Shaping a minibinder against a RidA family protein

The starting design is a helical minibinder of 75 residues that rests mainly its first two helices against the target, a RidA family protein.

Target: MLEPISPNPESDAKLAYSQGMVVRGETRTLYISGQVAADAAGQVAPDFEGQVRQVWTNLIGVLSAANMKVTDLIKVTAFLTDTKDFPVYVKLRAEFLSGHKPTSTLLVVSALARPEWKIEVEAVAVSTSG

Starting design: SLKEELEKELEEMIDYAKEQGLSPTGTLESLYYNAIKFMEEKGITDEEIIEEYYDLAFDIFEENYPESAERLRNQ

Here is the predicted structure of the unmutated complex.
Amino acid sequence: MLEPISPNPESDAKLAYSQGMVVRGETRTLYISGQVAADAAGQVAPDFEGQVRQVWTNLIGVLSAANMKVTDLIKVTAFLTDTKDFPVYVKLRAEFLSGHKPTSTLLVVSALARPEWKIEVEAVAVSTSG
Amino acid sequence: SLKEELEKELEEMIDYAKEQGLSPTGTLESLYYNAIKFMEEKGITDEEIIEEYYDLAFDIFEENYPESAERLRNQ
């Protein structure tokens, strides 16, 4: 069972993420390697929005391979290369998460492994059912 | 105005973030989140207004976290 935890839960609805999550009765933990913006053919969208959608598609693909869903995510760490992309990322992340609020770290880094990549996302998920 | 209404909500978010000791990037994420939810609730779809409200969120962030905003802008 995933339980959001906050030192002061009064205004947690205003946050884009949970401050912490407690896992109880955990049966399987999935560690998801950084997902990049390349599709199965290795193609990368030229625009940031296309790259975010592909990264989340790839991340969901890993979840599905483990018989898990986005609601099983407990931690998401995102690496962007441009601060101007933050609002688009926050919007699209909220769409993919459909109200689920894992814990979150969002960083801007000077570069990713390929210059055309604008975003990389790693994550942790926990299933309460096998 | 809608802009002034949003500004008040975002300033309240700043007060909450400082009270809770949120990180600067977590604060910025939440400012954008609240601006996005506000625009959705008000039916705002005009791209120039959307950009203006994103700018408002970053301006409020910068007023409260000037060193963090400078580092983010200079990347």

Binder helix 1 lies along the target stretch from Asn8 to Leu15. Helix 2 reaches from target Lys14, Leu15 and Ala16 to the target helix bearing Phe86, Val90 and Arg93, while the binder's tail meets target Thr83 and Val108. All structures here are computed models, and the binding outcomes are predictions, not measurements. Each step mutates the baseline, the best binder so far.

Problem 1. Binder Gln75, the last residue, rests on target Val108. Is Gln75Lys good or bad for binding?

Solution. Good, by prediction, and it joins the baseline. Lysine touches the same valine, so the contacts leave the gain unexplained.

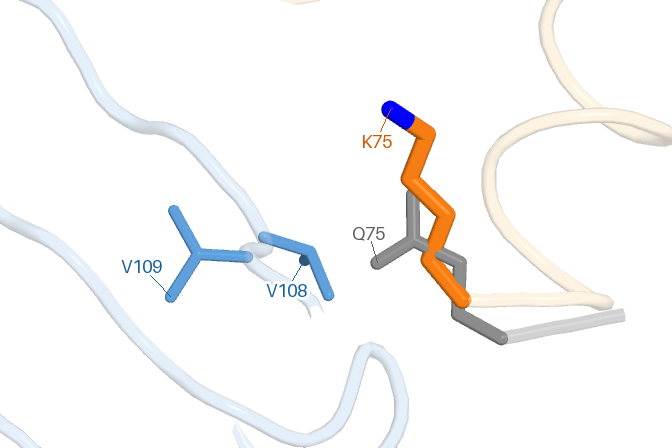
Gln75Lys, with the old side chain gray, the new one orange, and target Val108 and Val109 blue. Throughout, dashed lines are the polar contacts of just the one model drawn; a bond that most other predictions lack is treated as absent in the text.

Problem 2. Binder Glu19 in helix 1 has no lasting target contact. Glu29 in helix 2 touches target Ala16 and Leu106, salt-bridges Arg93 and hydrogen-bonds Ser104. After Glu19Gln and Glu29Asp, does binding go down?

Solution. No, predicted binding goes up, and both are kept. Gln19 stays free, while Asp29 retains only target Arg93 and Leu106. A shorter acid may hold the salt bridge with less flexibility to lose, though either mutation could be responsible.

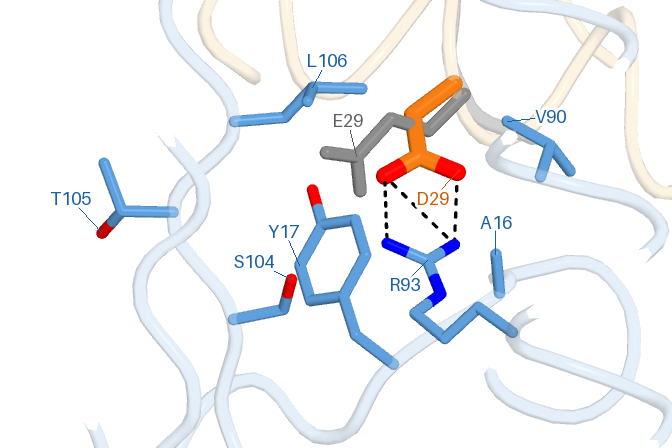
Glu29Asp with target Arg93, Ser104 and Leu106.

Problem 3. Binder Asp29 pairs with target Arg93, and its neighbor Ser30 touches target Leu15 and hydrogen-bonds the Ala16 backbone. Asp29Glu with Ser30Asn: good idea or bad?

Solution. Neither, really. Predicted binding holds steady and the baseline stays. Hydrogen bonds form to target Ser104 and Tyr17, but binder Tyr32 leaves target Val90, perhaps offsetting them.

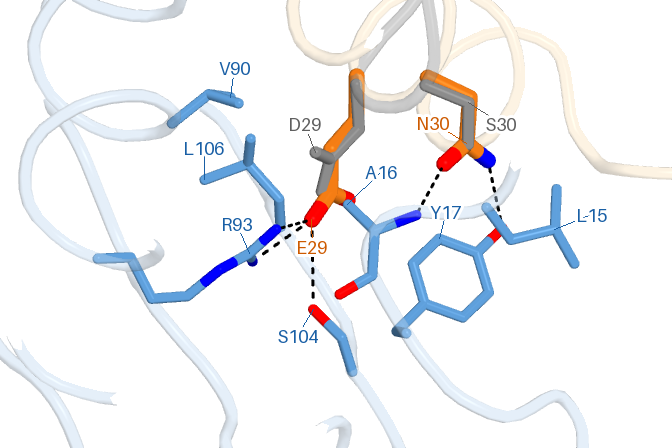
Asp29Glu and Ser30Asn with target Tyr17, Arg93 and Ser104.

Problem 4. Binder Glu12 in helix 1 grazes target Lys14, and Ile36 in helix 2 sits against target Val90 and Lys91. Do Glu12Ser and Ile36Thr make the binder stickier?

Solution. No, it is predicted to be less sticky. Ser12 remains marginal, and Thr36 loses target Val90. The smaller, more polar threonine probably covers this nonpolar spot poorly, although its effect is not isolated.

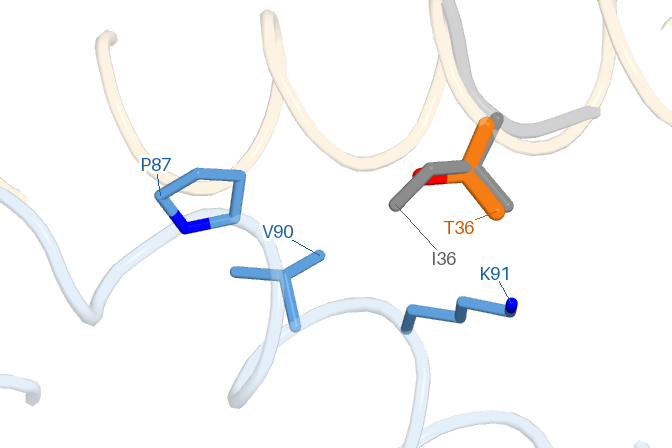
Ile36Thr with target Pro87, Val90 and Lys91.

Problem 5. In helix 1, binder Tyr16 touches target Ser11 and Leu15 and hydrogen-bonds Asp12, while binder Gln20 touches target Asn8. Do Tyr16Ile and Gln20Asp weaken or strengthen the grip?

Solution. They strengthen the modeled grip and are carried forward. Ile16 leans on target Lys14, Asp20 hydrogen-bonds target Asn8 and Ser11, and binder Leu22 replaces Ser30 against target Leu15. The carboxylate plausibly suits those hydrogen-bond donors, but the repacking may also help.

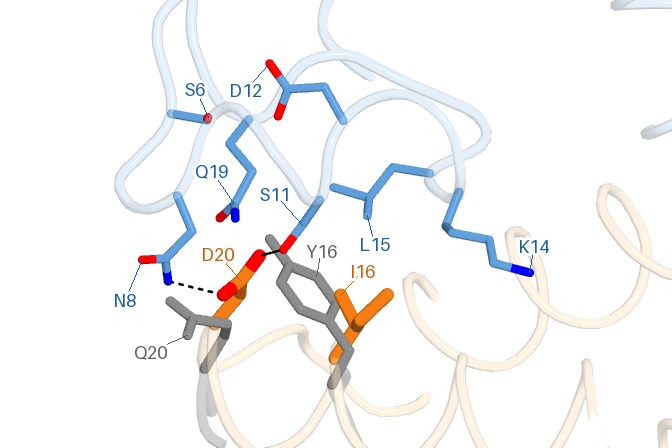
Tyr16Ile and Gln20Asp with target Asn8, Ser11 and Lys14.

Problem 6. In helix 2, binder Tyr33 covers target Leu15 and Ala16, while Asn34 touches target Lys14 and hydrogen-bonds its backbone. Which binds more tightly, the baseline or the variant with Tyr33Leu and Asn34Trp?

Solution. The baseline, by prediction. Leu33 trades target Leu15 for Val90, and Trp34 touches target Lys14 without the hydrogen bond. Either loss could matter.

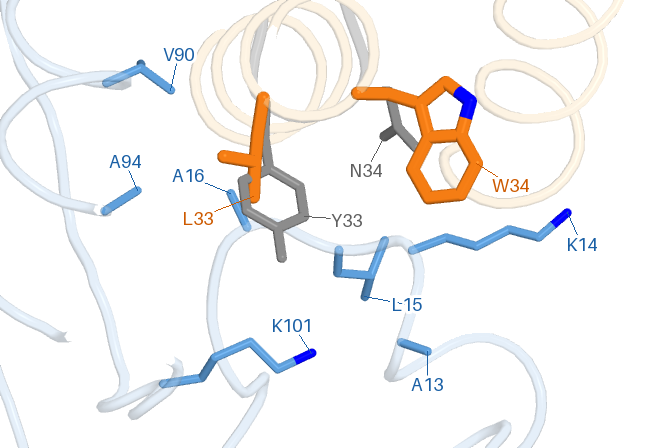
Tyr33Leu and Asn34Trp with target Lys14, Leu15 and Val90.

Problem 7. Binder Gln19 skims target Asn8 and Ser11, and Asn34 holds the target Lys14 backbone. Are Gln19Glu and Asn34Ala good or bad for binding?

Solution. Neither, as computed, so the baseline stands. Glu19 stays peripheral, Ala34 loses contact, and binder Tyr33 gains target Val90. The hydrogen bond from Asn34 therefore looks dispensable here.

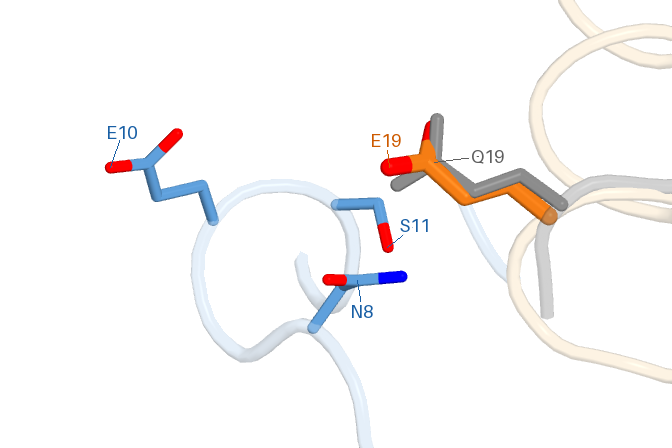
Gln19Glu with target Asn8, Glu10 and Ser11.

Problem 8. Binder Tyr33 still lies over target Leu15 and Ala16, with Asn34 on target Lys14. After Tyr33Leu and Asn34Phe, does binding go down?

Solution. Yes, predicted binding falls. Leu33 again exchanges target Leu15 for Val90, and Phe34 finds no stable partner. Since alanine at 34 is tolerated in step 7, the likely cost is the missing ring at 33, the bulk at 34, or both.

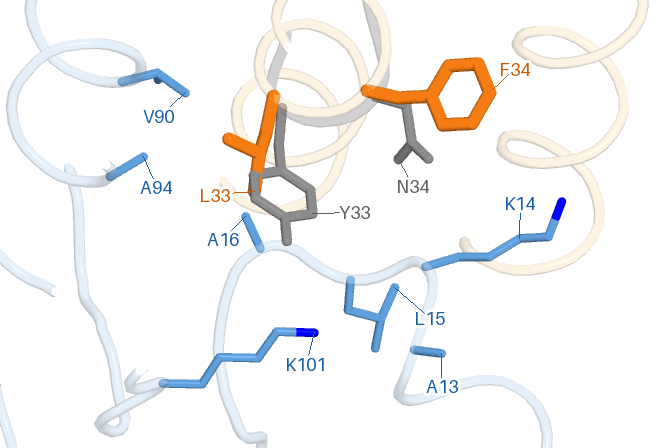
Tyr33Leu and Asn34Phe with target Lys14, Leu15 and Ala16.

Problem 9. Binder loop residue Leu22 touches the target's Leu15 and Gln19, and binder Lys75 rests on target Val108. Leu22Phe with Lys75Glu: good idea or bad?

Solution. Bad idea; expected binding drops. Phe22 keeps only target Leu15, and Glu75 leaves target Val108. Hydrogen bonds to target Ser11 and Ala16 also vanish, suggesting that the larger ring or the reversed charge unsettles the fit.

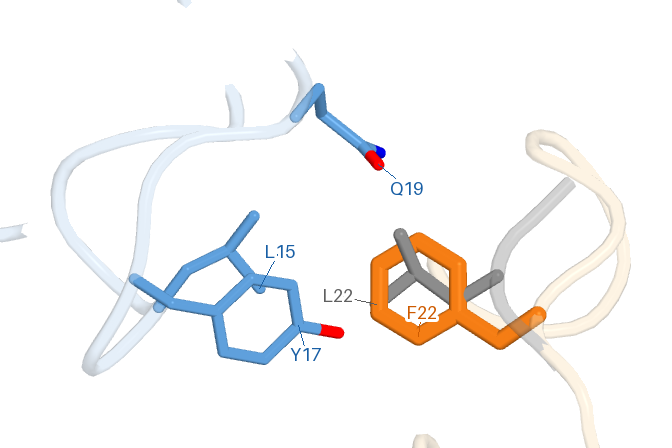
Leu22Phe with target Leu15, Tyr17 and Gln19.

Problem 10. Binder Asp29 contacts target Arg93 and Leu106, and Ser30 bonds to the target Ala16 backbone. With Ile16 and Asp20 now in the binder, do Asp29Glu and Ser30Asn make it stickier?

Solution. No, it is predicted to be about equally sticky, and neither is kept. Hydrogen bonds to target Ser104 and Tyr17 reappear, while binder Tyr32 and Leu22 lose packing. Extra polar contacts may only repay the cost of displacing water.

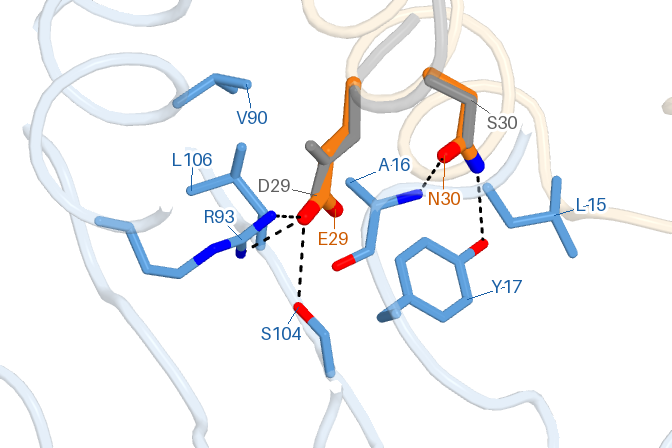
Asp29Glu and Ser30Asn with target Leu15, Tyr17 and Ser104.

Problem 11. Binder Asp29 salt-bridges target Arg93, and Asn34 bonds to the target Lys14 backbone. Do Asp29Tyr and Asn34Trp weaken or strengthen the grip?

Solution. They greatly weaken the predicted grip. Tyr29 touches target Ala16, Tyr17 and Val90 and hydrogen-bonds Arg93, but the salt bridge is gone. Trp34 makes no lasting contact. Lost charge pairing and crowding by the rings are both plausible causes.

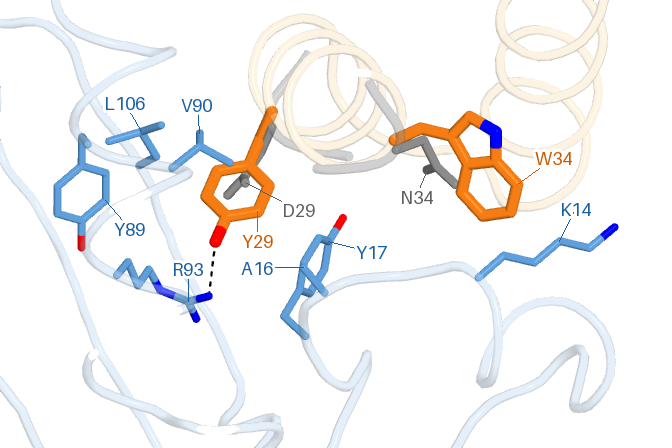
Asp29Tyr and Asn34Trp with target Lys14, Tyr17 and Arg93.

Problem 12. Binder Met13 in helix 1 lies against target Lys14, and binder Gln19 brushes target Asn8 and Ser11. Which binds more tightly, the baseline or the variant with Met13Asp and Gln19Ala?

Solution. The baseline is predicted to. Asp13 gains a salt bridge to target Lys14, while Ala19 stays marginal. Nonpolar contact with that lysine may be worth more than pairing with its charge, though alanine could share the blame.

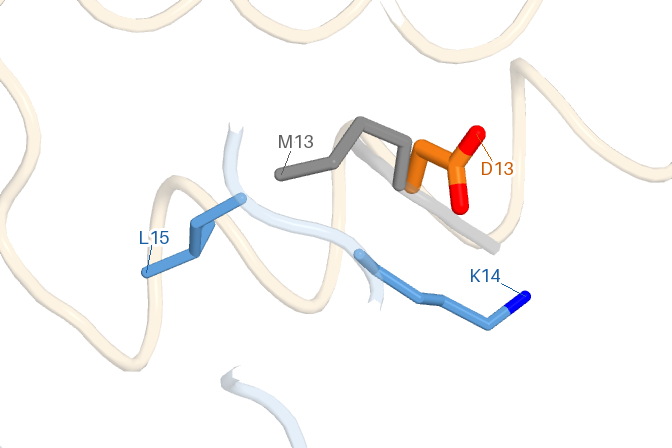
Met13Asp with target Lys14 and Leu15.

Problem 13. Binder Ser30 hydrogen-bonds the target Ala16 backbone, and Tyr33 covers target Leu15 and Ala16. Are Ser30Asn and Tyr33Trp good or bad for binding?

Solution. Good, as modeled, and both enter the baseline. Asn30 keeps the hydrogen bond and adds target Leu15. Trp33 keeps tyrosine's partners and reaches target Lys14, Val90 and Lys101. The larger ring probably spans this surface better, though asparagine may contribute too.

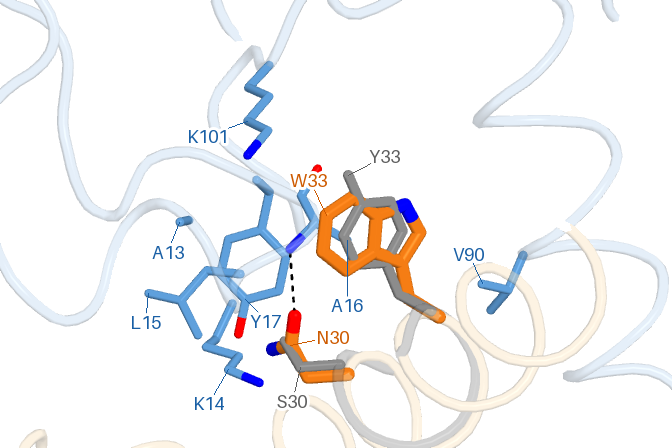
Tyr33Trp and Ser30Asn with target Leu15, Ala16, Val90 and Lys101.

Problem 14. Binder Gln19 grazes target Asn8 and Ser11, while Asp29 touches target Tyr17 and Leu106 and pairs with Arg93. After Gln19Lys and Asp29Glu, does binding go down?

Solution. Yes, computed binding declines. Lys19 salt-bridges target Glu10 and Glu29 adds a hydrogen bond to target Ser104, while binder Tyr32 loses target Val90. That loss also occurs in steps 3 and 10, so the contacts do not readily explain the drop.

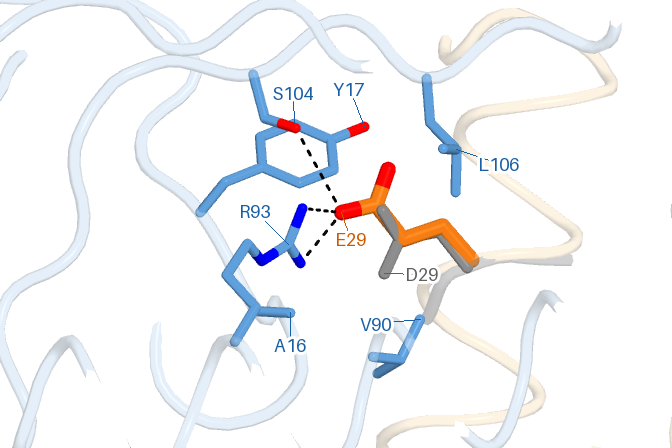
Asp29Glu with target Tyr17, Arg93 and Ser104.

Problem 15. Binder Leu22 now only skims the target's Leu15, Tyr17 and Gln19. Binder Asn30 touches target Leu15 and bonds to the Ala16 backbone. Leu22Gln with Asn30Ile: good idea or bad?

Solution. Bad idea; predicted affinity falls. Gln22 hydrogen-bonds target Tyr17, but Ile30 keeps only target Leu15, and binder Ile16 and Trp33 both leave target Lys14. Isoleucine's side chain cannot hydrogen-bond, and its branching may shift the helix.

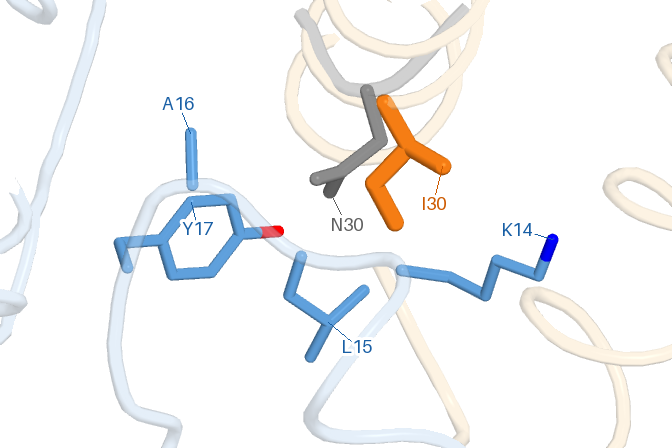
Asn30Ile with target Leu15, Ala16 and Tyr17.

Problem 16. Binder Met13 rests on target Lys14 and Leu15, and Asp29 engages target Tyr17, Arg93 and Leu106. Do Met13Trp and Asp29Asn make the binder stickier?

Solution. No, it is predicted to be far less sticky. Trp13 loses contact, and Asn29 retains only target Leu106. Asparagine resembles aspartate without the charge, which points to the salt bridge, though a poorly fitting tryptophan may add to the loss.

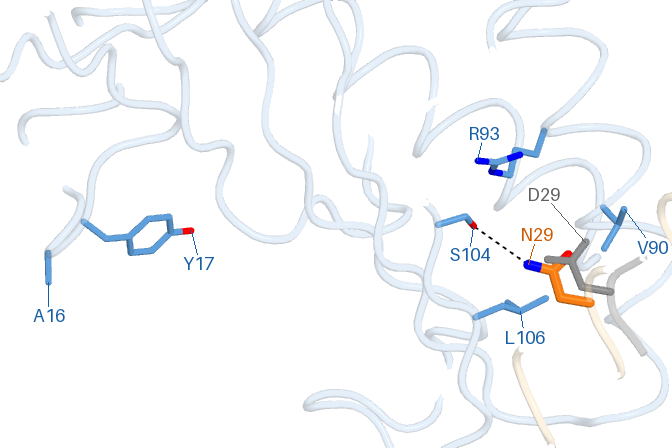
Asp29Asn with target Tyr17, Arg93 and Leu106.

The best design comes from step 13 and is predicted to bind far better than the start, with a confidently modeled interface. It carries Tyr16Ile, Glu19Gln, Gln20Asp, Glu29Asp, Ser30Asn, Tyr33Trp and Gln75Lys.

Final design: SLKEELEKELEEMIDIAKQDGLSPTGTLDNLYWNAIKFMEEKGITDEEIIEEYYDLAFDIFEENYPESAERLRNK

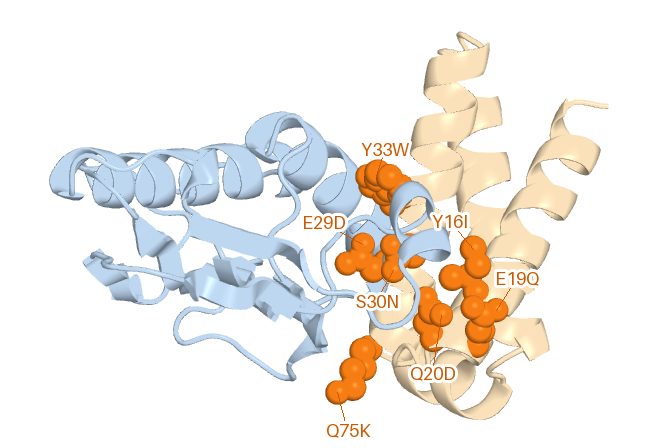
The whole final complex, with the target pale blue, the binder pale orange, and side chains that differ from the start as orange spheres.

Because most mutations come in pairs, preferences at single positions are inferences. On binder helix 2, the predictions favor an acid at 29, preferably aspartate, facing target Arg93. They also favor a small hydrogen-bonding residue at 30 for the target Ala16 backbone, a large aromatic at 33 spanning target Leu15 and Val90, and a nonpolar residue at 36 against target Val90. On helix 1, they favor methionine at 13 and isoleucine at 16 along target Lys14, with aspartate at 20 for target Asn8 and Ser11. At the tail, they prefer lysine at 75.

The predictions argue against removing the charge at binder position 29, shrinking 33 or 36, placing bulky rings at 13, 22 or 34, and trading nonpolar packing for an extra salt bridge.